Researcher: A phenylalanine on an exposed strand sits at the heart of this site, where the helix and first strand of a 63-residue minibinder meet. The target is a transcriptional repressor PaaX-like central Cas2-like domain-containing protein.

Target sequence: MRLPFTDQFLLDLYNLIEGVDRASEKFIPPRTMREVLYPDFYRLKREYERRKAKRRFSQFINYLKKKGYVEIKNLKEKQGVLLTKKGIEKVVNFKFKIKTEKREKRSDGKWQMIIFDIPERERYLRDLLREKIYSLGYKMLQQSVWVCPYDVFKETEKFLREYSLDQYIRLFLIEEI

Starting binder: MKKEEEEKNEYFILRAADALAKKHADKKGDRVFRLYLHNPKFNIYVTVRVDPGSGRTLEIELQ

This is the structural model for those sequences.
């Protein structure tokens, strides 16, 4: 699957950061030599320019900063680019969206419906919920009502339990008879 | 279960029924759906009949 340019760049940045934790086949230098959390600005510039983007790298990075996806940190002798919490969340949604395109639809003719009514003062939970169910393959049918034909009932249930969301949310499995 | 929780379940069941009725409003004939409401303590089964022409819920039965 091909991602939009911005999404692919953020995914590659995330994988670079996470790759050190999974580089068991590679020598990982001591912390003072690591670039995992703060990849070198000029390394990223070279990778960006190889992709034939229309925008200059500085304009693109400023766009990502303005969106809240990245921060620029001054390291000892270089600038580093850090993914923010919001940037990581966007990448997680991309990774799951790719996986969802390969998910199998249910074979029993049923589908899931999730309905929520979350108080305004807890809208952070609503935003978290929307991002998660979107990443699981749900699509909005109407305000606060989402549906999904993929076999993700157990994953949805697990998420609701982990965040104690069942007081505001109901998950239905539906069939037409 | 507590009366308050039963009222919440009913609220969400009615919203599900309304959403199903609206989704199928452009079709002819009654449509009947079975809803399996997952609850941490037990599953609840609901049968909903909707009038697709009007987009209205016609009947709801709990099991």
């Amino acid at each position: 699957m091909r991602l939009p340019f911005t999404d692919q760049f953020l995914l590659d940045l995330y994988n670079l950061i996470e790759g050190v934790d999974r580089a068991s086949e590679k020598f990982i230098p001591p912390r003072t030599m690591r670039e995992v959390l703060y990849p070198d600005f000029y390394r990223l510039k070279r990778e960006y320019e190889r992709r034939k983007a229309k925008r200059r790298f500085s304009q693109f990075i400023n766009y990502l900063k303005k969106k809240g996806y990245v921060e620029i940190k001054n390291l000892k002798e270089k600038q580093g680019v850090l993914l923010t919490k919001k940037g990581i969340e966007k990448v997680v949604n991309f990774k799951f969206k790719i996986k969802t395109e390969k998910r199998e639809k249910r074979s029993d003719g049923k589908w899931q419906m999730i309905i929520f009514d979350i108080p305004e003062r807890e809208r952070y939970l609503r935003d978290l919920l929307r991002e998660k169910i979107y990443s699981l393959g749900y699509k909005m049918l109407q305000q606060s009502v989402w549906v999904c034909p993929y076999d993700v009932f157990k994953e949805t249930e697990k998420f609701l339990r982990e965040y104690s969301l069942d007081q505001y949310i109901r998950l239905f499995l539906i069939e037409e008879i | 279960m507590k009366k308050e929780e039963e009222e919440k379940n009913e609220y969400f069941i009615l919203r599900a029924a309304d959403a199903l009725a609206k989704k199928h409003a452009d079709k002819k004939g009654d449509r009947v759906f079975r809803l399996y409401l997952h609850n941490p303590k037990f599953n609840i089964y609901v049968t909903v009949r909707v009038d697709p022409g009007s987009g209205r819920t016609l009947e709801i039965e709990l099991q």

Modeller: That residue is the target's Phe172. Every target residue we discuss is numbered above 100, and lower numbers belong to the binder. All structures and binding effects here are computed rather than measured, so they may be mistaken.

Researcher: The first trial changes phenylalanine 12 to threonine and leucine 37 to phenylalanine. Phe12, on the helix, lies against the target's Ile115, Phe116, Asp117, Arg170 and Phe172. Leu37, on the strand, touches Arg170 and Phe172. What happens?

Modeller: Predicted binding is greatly reduced. The binder shifts, Thr12 keeps only Ile115, and Phe37 moves to Met113 and Ile174. Either substitution could be unsettling the central packing.

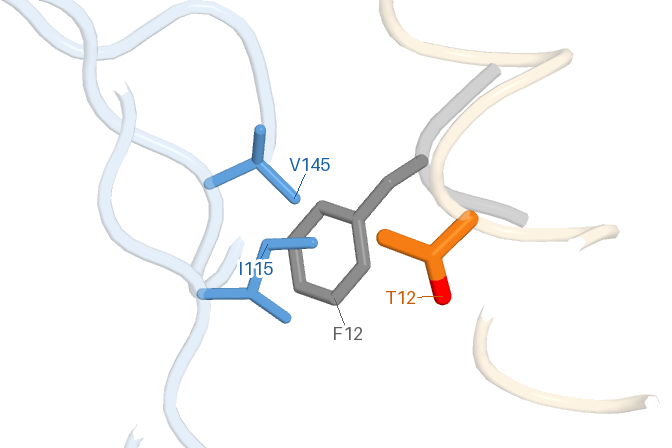
Phenylalanine 12 to threonine near target Ile115 and Val145, with the old binder overlaid on the new pose, the old side chain gray, the new orange and target residues blue. The close-ups each come from a single predicted structure, whose polar contacts are dashed; some don't hold up in repeat predictions, and the text doesn't count them.

Researcher: What about lysine 23 to leucine with phenylalanine 33 to leucine? Lys23, on the helix, touches Leu141, and Phe33, on the strand, rests against Trp111, Ile174 and Glu176.

Modeller: The pair is predicted to be deleterious. Leu23 still reaches Leu141, but Leu33 has no lasting contact, and the nearby salt bridge from Arg31 to Glu176 disappears. This end of the strand probably loosens.

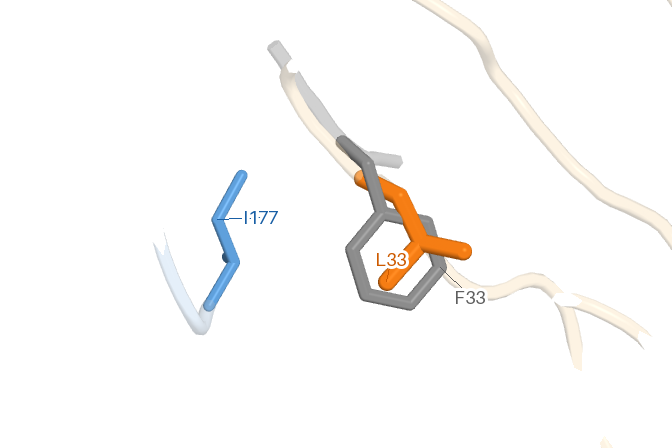
Phenylalanine 33 to leucine near target Ile177, with the old binder overlaid on the new pose.

Researcher: And phenylalanine 12 to arginine, in that central patch, with arginine 34 to lysine? Arg34 pairs its backbone with the target's Glu175.

Modeller: This underperforms badly in silico. Lys34 keeps the pairing. Arg12 hydrogen-bonds to the Gln167 backbone and touches Arg170 but leaves the hydrophobic residues, suggesting that a charged chain replaces the ring poorly.

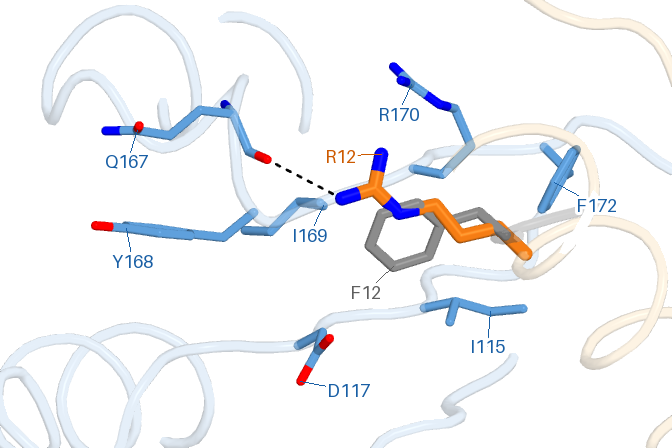
Phenylalanine 12 to arginine among target Ile115, Gln167, Arg170 and Phe172.

Researcher: Next is phenylalanine 33 to methionine, beside Trp111, and leucine 35 to tyrosine. Leu35 leans from the strand onto Phe172.

Modeller: Together they are predicted to destabilize the complex. Neither new side chain stays in contact with the target, so lost hydrophobic packing is the likely cost.

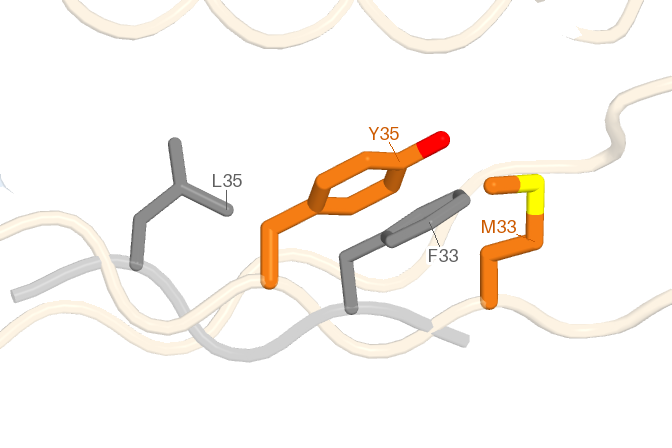
Phenylalanine 33 to methionine and leucine 35 to tyrosine, with the old binder overlaid on the new pose.

Researcher: How do isoleucine 13 to tyrosine and alanine 16 to leucine fare? Both original helix residues touch Phe172.

Modeller: Predicted binding falls sharply. Tyr13 stays on Phe172, Leu16 meets Met113 instead, and the helix loses contacts from Tyr11 to Asp117 and Arg15 to Ile115. The extra bulk may keep it from seating closely.

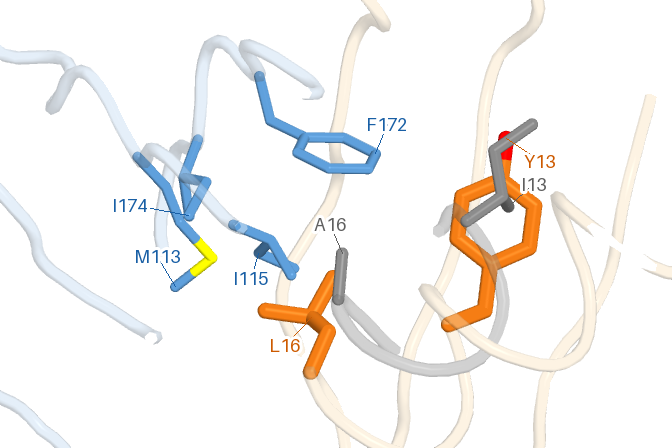
Alanine 16 to leucine and isoleucine 13 to tyrosine beside target Met113, Ile115, Phe172 and Ile174.

Researcher: What of phenylalanine 33 to glutamine, facing Trp111 and Ile174, with proline 40 to glutamate? Pro40, in a loop, only grazes Asp166.

Modeller: The design underperforms in silico. Glu40 gains a salt bridge to Arg161, but Gln33 merely brushes Glu175 and Glu176, and Val32 lets go of Ile177. The new charge pair apparently cannot offset the losses.

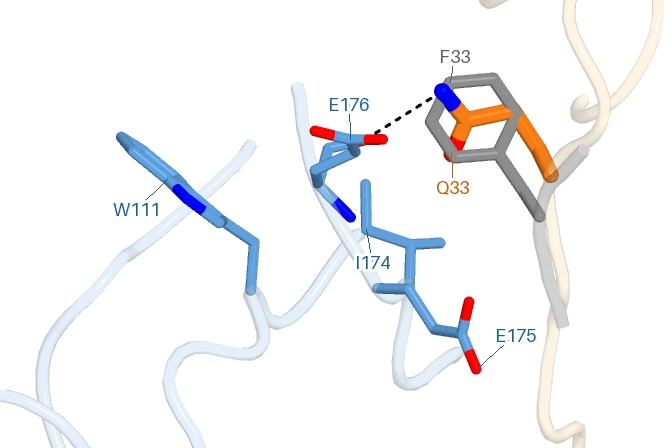
Phenylalanine 33 to glutamine near target Trp111, Ile174, Glu175 and Glu176.

Researcher: Then tyrosine 36 to glutamine and histidine 38 to isoleucine, both on the strand? Tyr36 touches Leu173 and Glu175 and hydrogen-bonds to each, while His38 hydrogen-bonds to Glu157.

Modeller: The combination is predicted to be roughly neutral, so the starting design remains the current lead. Gln36 retains only the backbone bond to Leu173. Ile38 settles against Phe153 and pairs its backbone with Leu171. Gains and losses may cancel.

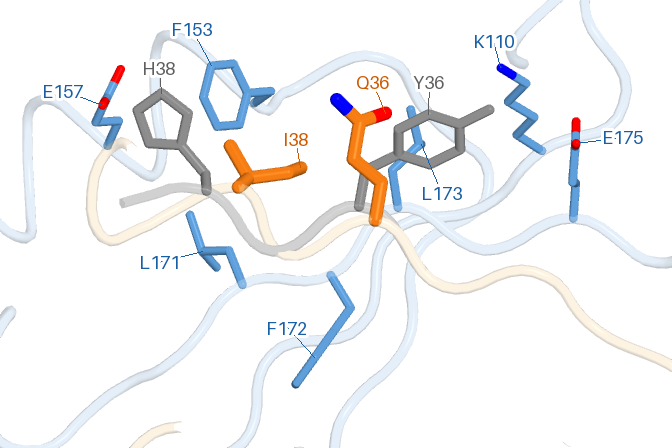
Tyrosine 36 to glutamine and histidine 38 to isoleucine with target Phe153, Glu157, Leu171, Leu173 and Glu175.

Researcher: Another trial has lysine 22 to arginine and phenylalanine 33 to serine. Lys22, on the helix, skims Gln142, and Phe33 covers Trp111, Ile174 and Glu176.

Modeller: Predicted binding is reduced. Arg22 is as peripheral as the lysine, Ser33 hardly reaches Glu176, and the Arg31 salt bridge goes. Serine is probably too small for that surface.

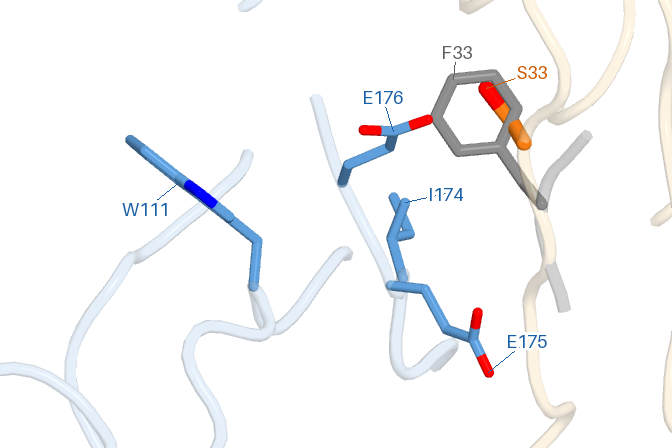
Phenylalanine 33 to serine near target Trp111, Ile174 and Glu176.

Researcher: What if phenylalanine 33 to serine comes with leucine 37 to phenylalanine, at the position over Arg170 and Phe172?

Modeller: That is predicted to be deleterious too. Phe37 touches Phe172 and Ile174, Ser33 finds no stable partner, and Val32 parts from Ile177. The strand's end seems to peel away.

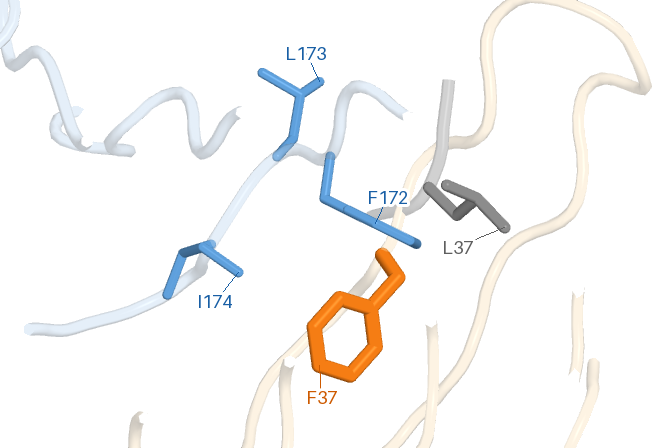
Leucine 37 to phenylalanine beside target Phe172, Leu173 and Ile174, with the old binder overlaid on the new pose.

Researcher: And lysine 22 to serine, at the fringe by Gln142, with phenylalanine 33 to histidine, by Trp111 and Ile174?

Modeller: They are predicted to destabilize the complex. Ser22 just grazes Gln142, His33 just grazes Glu176, and Val32 again loses Ile177. A smaller, polar ring apparently cannot stand in for phenylalanine.

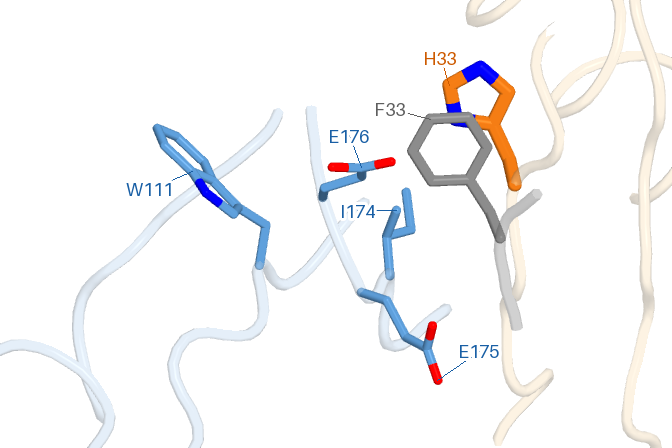
Phenylalanine 33 to histidine near target Trp111, Ile174 and Glu176.

Researcher: How about arginine 15 to leucine with tyrosine 36 to glutamate? Arg15, on the helix, touches Ile115 and hydrogen-bonds to the Phe116 backbone. Tyr36 lies over Leu173 and Glu175.

Modeller: Predicted binding is essentially unchanged, and neither is kept. Leu15 holds Ile115 without the hydrogen bond. Glu36 stays paired with Leu173 and adds a salt bridge to Lys110, which may compensate.

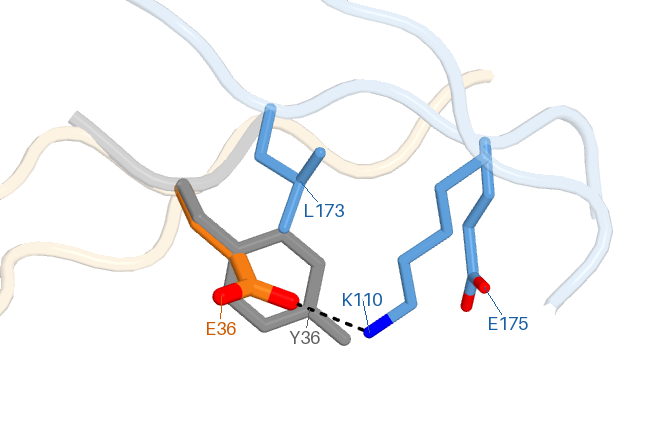
Tyrosine 36 to glutamate with target Lys110, Leu173 and Glu175.

Researcher: What follows from alanine 16 to tryptophan and histidine 38 to methionine? Ala16 sits on Phe172, and His38 on Glu157.

Modeller: The pair is predicted to be strongly deleterious. Trp16 reaches Met113, Ile115 and Ile174, and Met38 spreads over Phe153 and Leu171 through Leu173, yet Arg15 loses its hold. As with leucine, bulk at position 16 may displace the helix despite the added contacts.

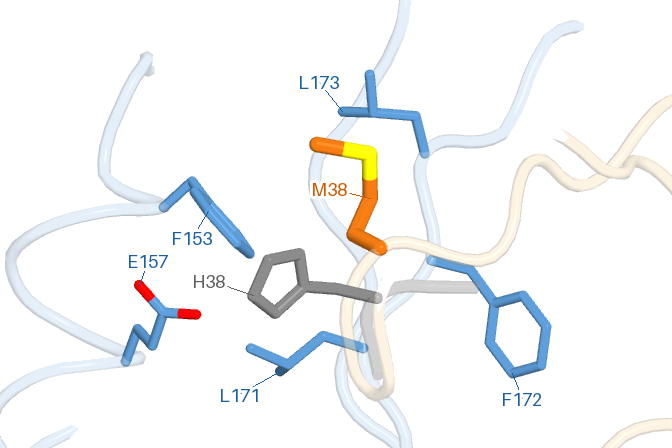
Histidine 38 to methionine among target Phe153, Glu157, Leu171, Phe172 and Leu173.

Researcher: Next come tyrosine 11 to arginine and tyrosine 36 to asparagine. Tyr11 hydrogen-bonds from the helix to Asp117, and Tyr36 contacts Leu173 and Glu175.

Modeller: This outperforms the starting design in silico and becomes the current lead, carrying both substitutions forward. Arg11 has no persistent contact, and Asn36 keeps only its backbone bond to Leu173. Arg34 now leans on Glu175, while Phe33 leaves Trp111. The contacts do not explain the gain.

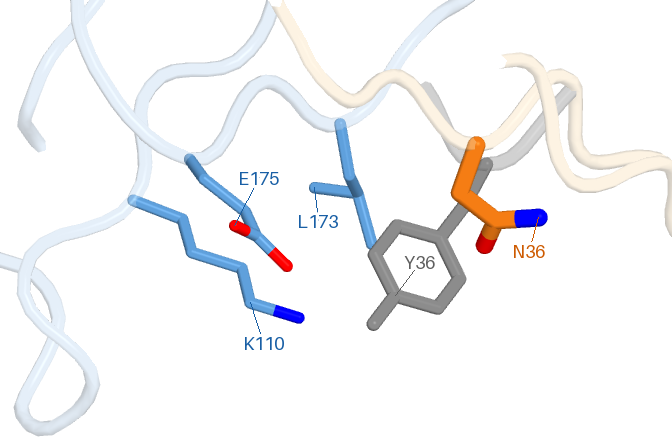
Tyrosine 36 to asparagine with target Lys110, Leu173 and Glu175.

Researcher: From there, what about asparagine 36 to glutamine and leucine 37 to arginine? Asn36 pairs with Leu173, and Leu37 still touches Arg170 and Phe172.

Modeller: Predicted binding is reduced relative to the current lead. Gln36 adds side-chain contact with Leu173. Arg37 keeps leucine's partners but puts a positive charge beside the target's Arg170, so repulsion is a plausible cause.

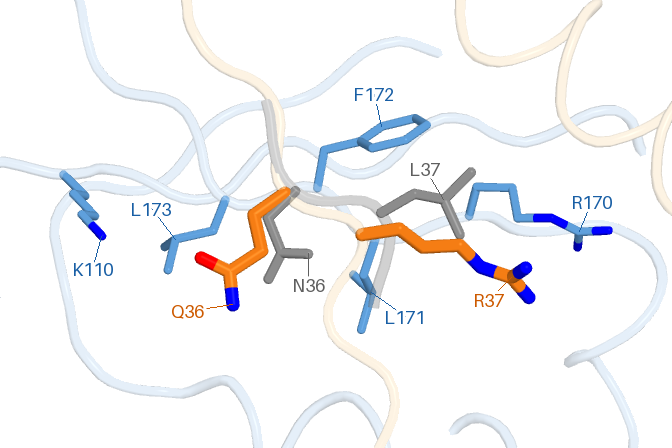
Leucine 37 to arginine and asparagine 36 to glutamine near target Arg170, Phe172 and Leu173.

Researcher: And phenylalanine 12 to isoleucine with lysine 23 to phenylalanine? Here Phe12 contacts Ile115, Phe116, Ile169 and Arg170, and Lys23 meets Leu141.

Modeller: They are predicted to destabilize the complex severely. Phe23 keeps Leu141. Ile12 touches Ile115, Arg170 and Phe172 but misses Phe116 and Ile169, suggesting that shape matters here as well as hydrophobicity.

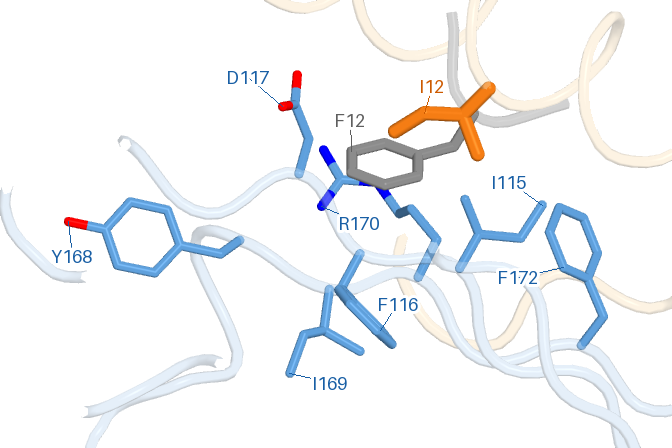
Phenylalanine 12 to isoleucine among target Ile115, Phe116, Ile169, Arg170 and Phe172.

Researcher: What of leucine 35 to methionine with histidine 38 to isoleucine? Leu35 now rests on Phe172 and Ile174, while His38 touches Phe153 and pairs with the Leu171 backbone.

Modeller: The pair is predicted to be beneficial, and both join the current lead. Met35 keeps the same partners, and Ile38 adds Leu173 to those of histidine. Elsewhere, Lys23 reaches Ile177 and Tyr45 hydrogen-bonds to Glu175, though the Arg31 salt bridge is lost. Better hydrophobic packing may explain it, but Ile38 also appears in a neutral pair, so neither substitution earns sole credit.

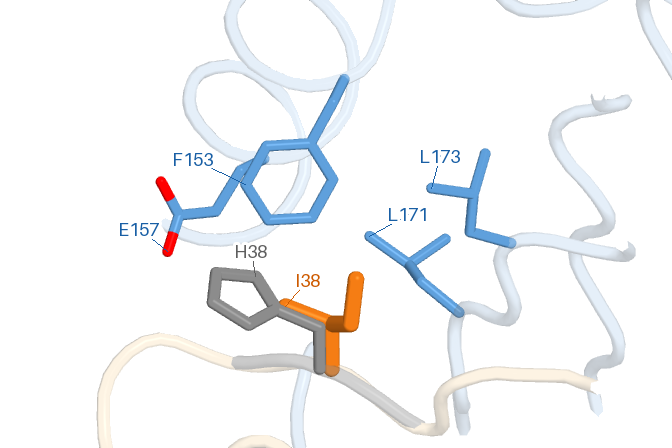
Histidine 38 to isoleucine among target Phe153, Glu157, Leu171 and Leu173.

Researcher: How do phenylalanine 12 to tyrosine and leucine 37 to arginine fare? Phe12 now touches Ile115, Ile169 and Arg170, and Leu37 remains on Arg170 and Phe172.

Modeller: The design underperforms the current lead by a wide margin in silico. Tyr12 hydrogen-bonds to the Tyr168 backbone and trades Ile169 for Phe116 and Asp117. Arg37 again sits close to Arg170, and Ala16 comes off Phe172. Repulsion and a helix nudged by the added hydroxyl could both contribute.

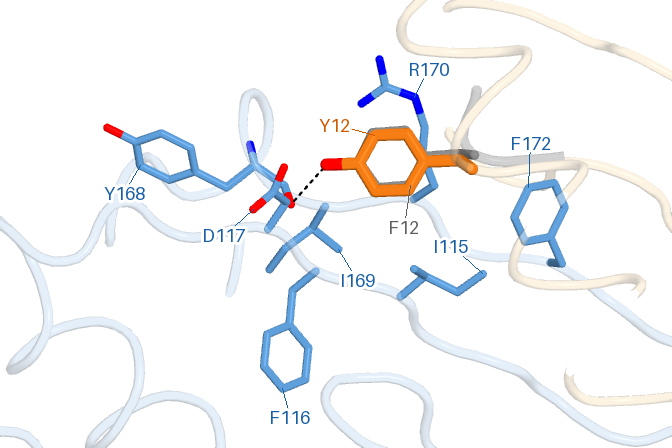
Phenylalanine 12 to tyrosine among target Ile115, Phe116, Asp117, Tyr168 and Arg170.

Researcher: Which design is best overall?

Modeller: The one combining tyrosine 11 to arginine, leucine 35 to methionine, tyrosine 36 to asparagine and histidine 38 to isoleucine. Its predicted binding is greatly improved over the start, and its interface is modelled with confidence.

Final binder: MKKEEEEKNERFILRAADALAKKHADKKGDRVFRMNLINPKFNIYVTVRVDPGSGRTLEIELQ

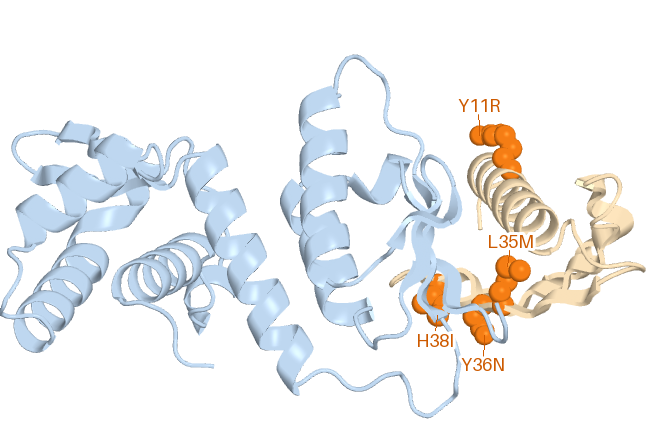
The whole final complex, with the target pale blue, the binder pale orange and side chains that differ from the start as orange spheres.

Researcher: So what does this target want from a binder?

Modeller: The predictions favor a strand whose backbone at positions 34, 36 and 38 pairs with the target's Glu175, Leu173 and Leu171. Its hydrophobic side chains cover the surrounding surface: Met35 on Phe172 and Ile174, Leu37 on Arg170 and Phe172, and Ile38 on Phe153 and Leu173. Position 36 tolerates several polar residues.

On the helix, they favor phenylalanine at 12 against Ile115, Ile169 and Arg170, with Ile13 and a small Ala16 over Phe172. They also favor keeping Phe33, since every trial replacing it does worse, although it is not among the final design's steady contacts.

They disfavor replacing Phe12, adding bulk at 16, and putting arginine or phenylalanine at 37. Because substitutions always come in pairs here, each preference is an inference from recurring patterns.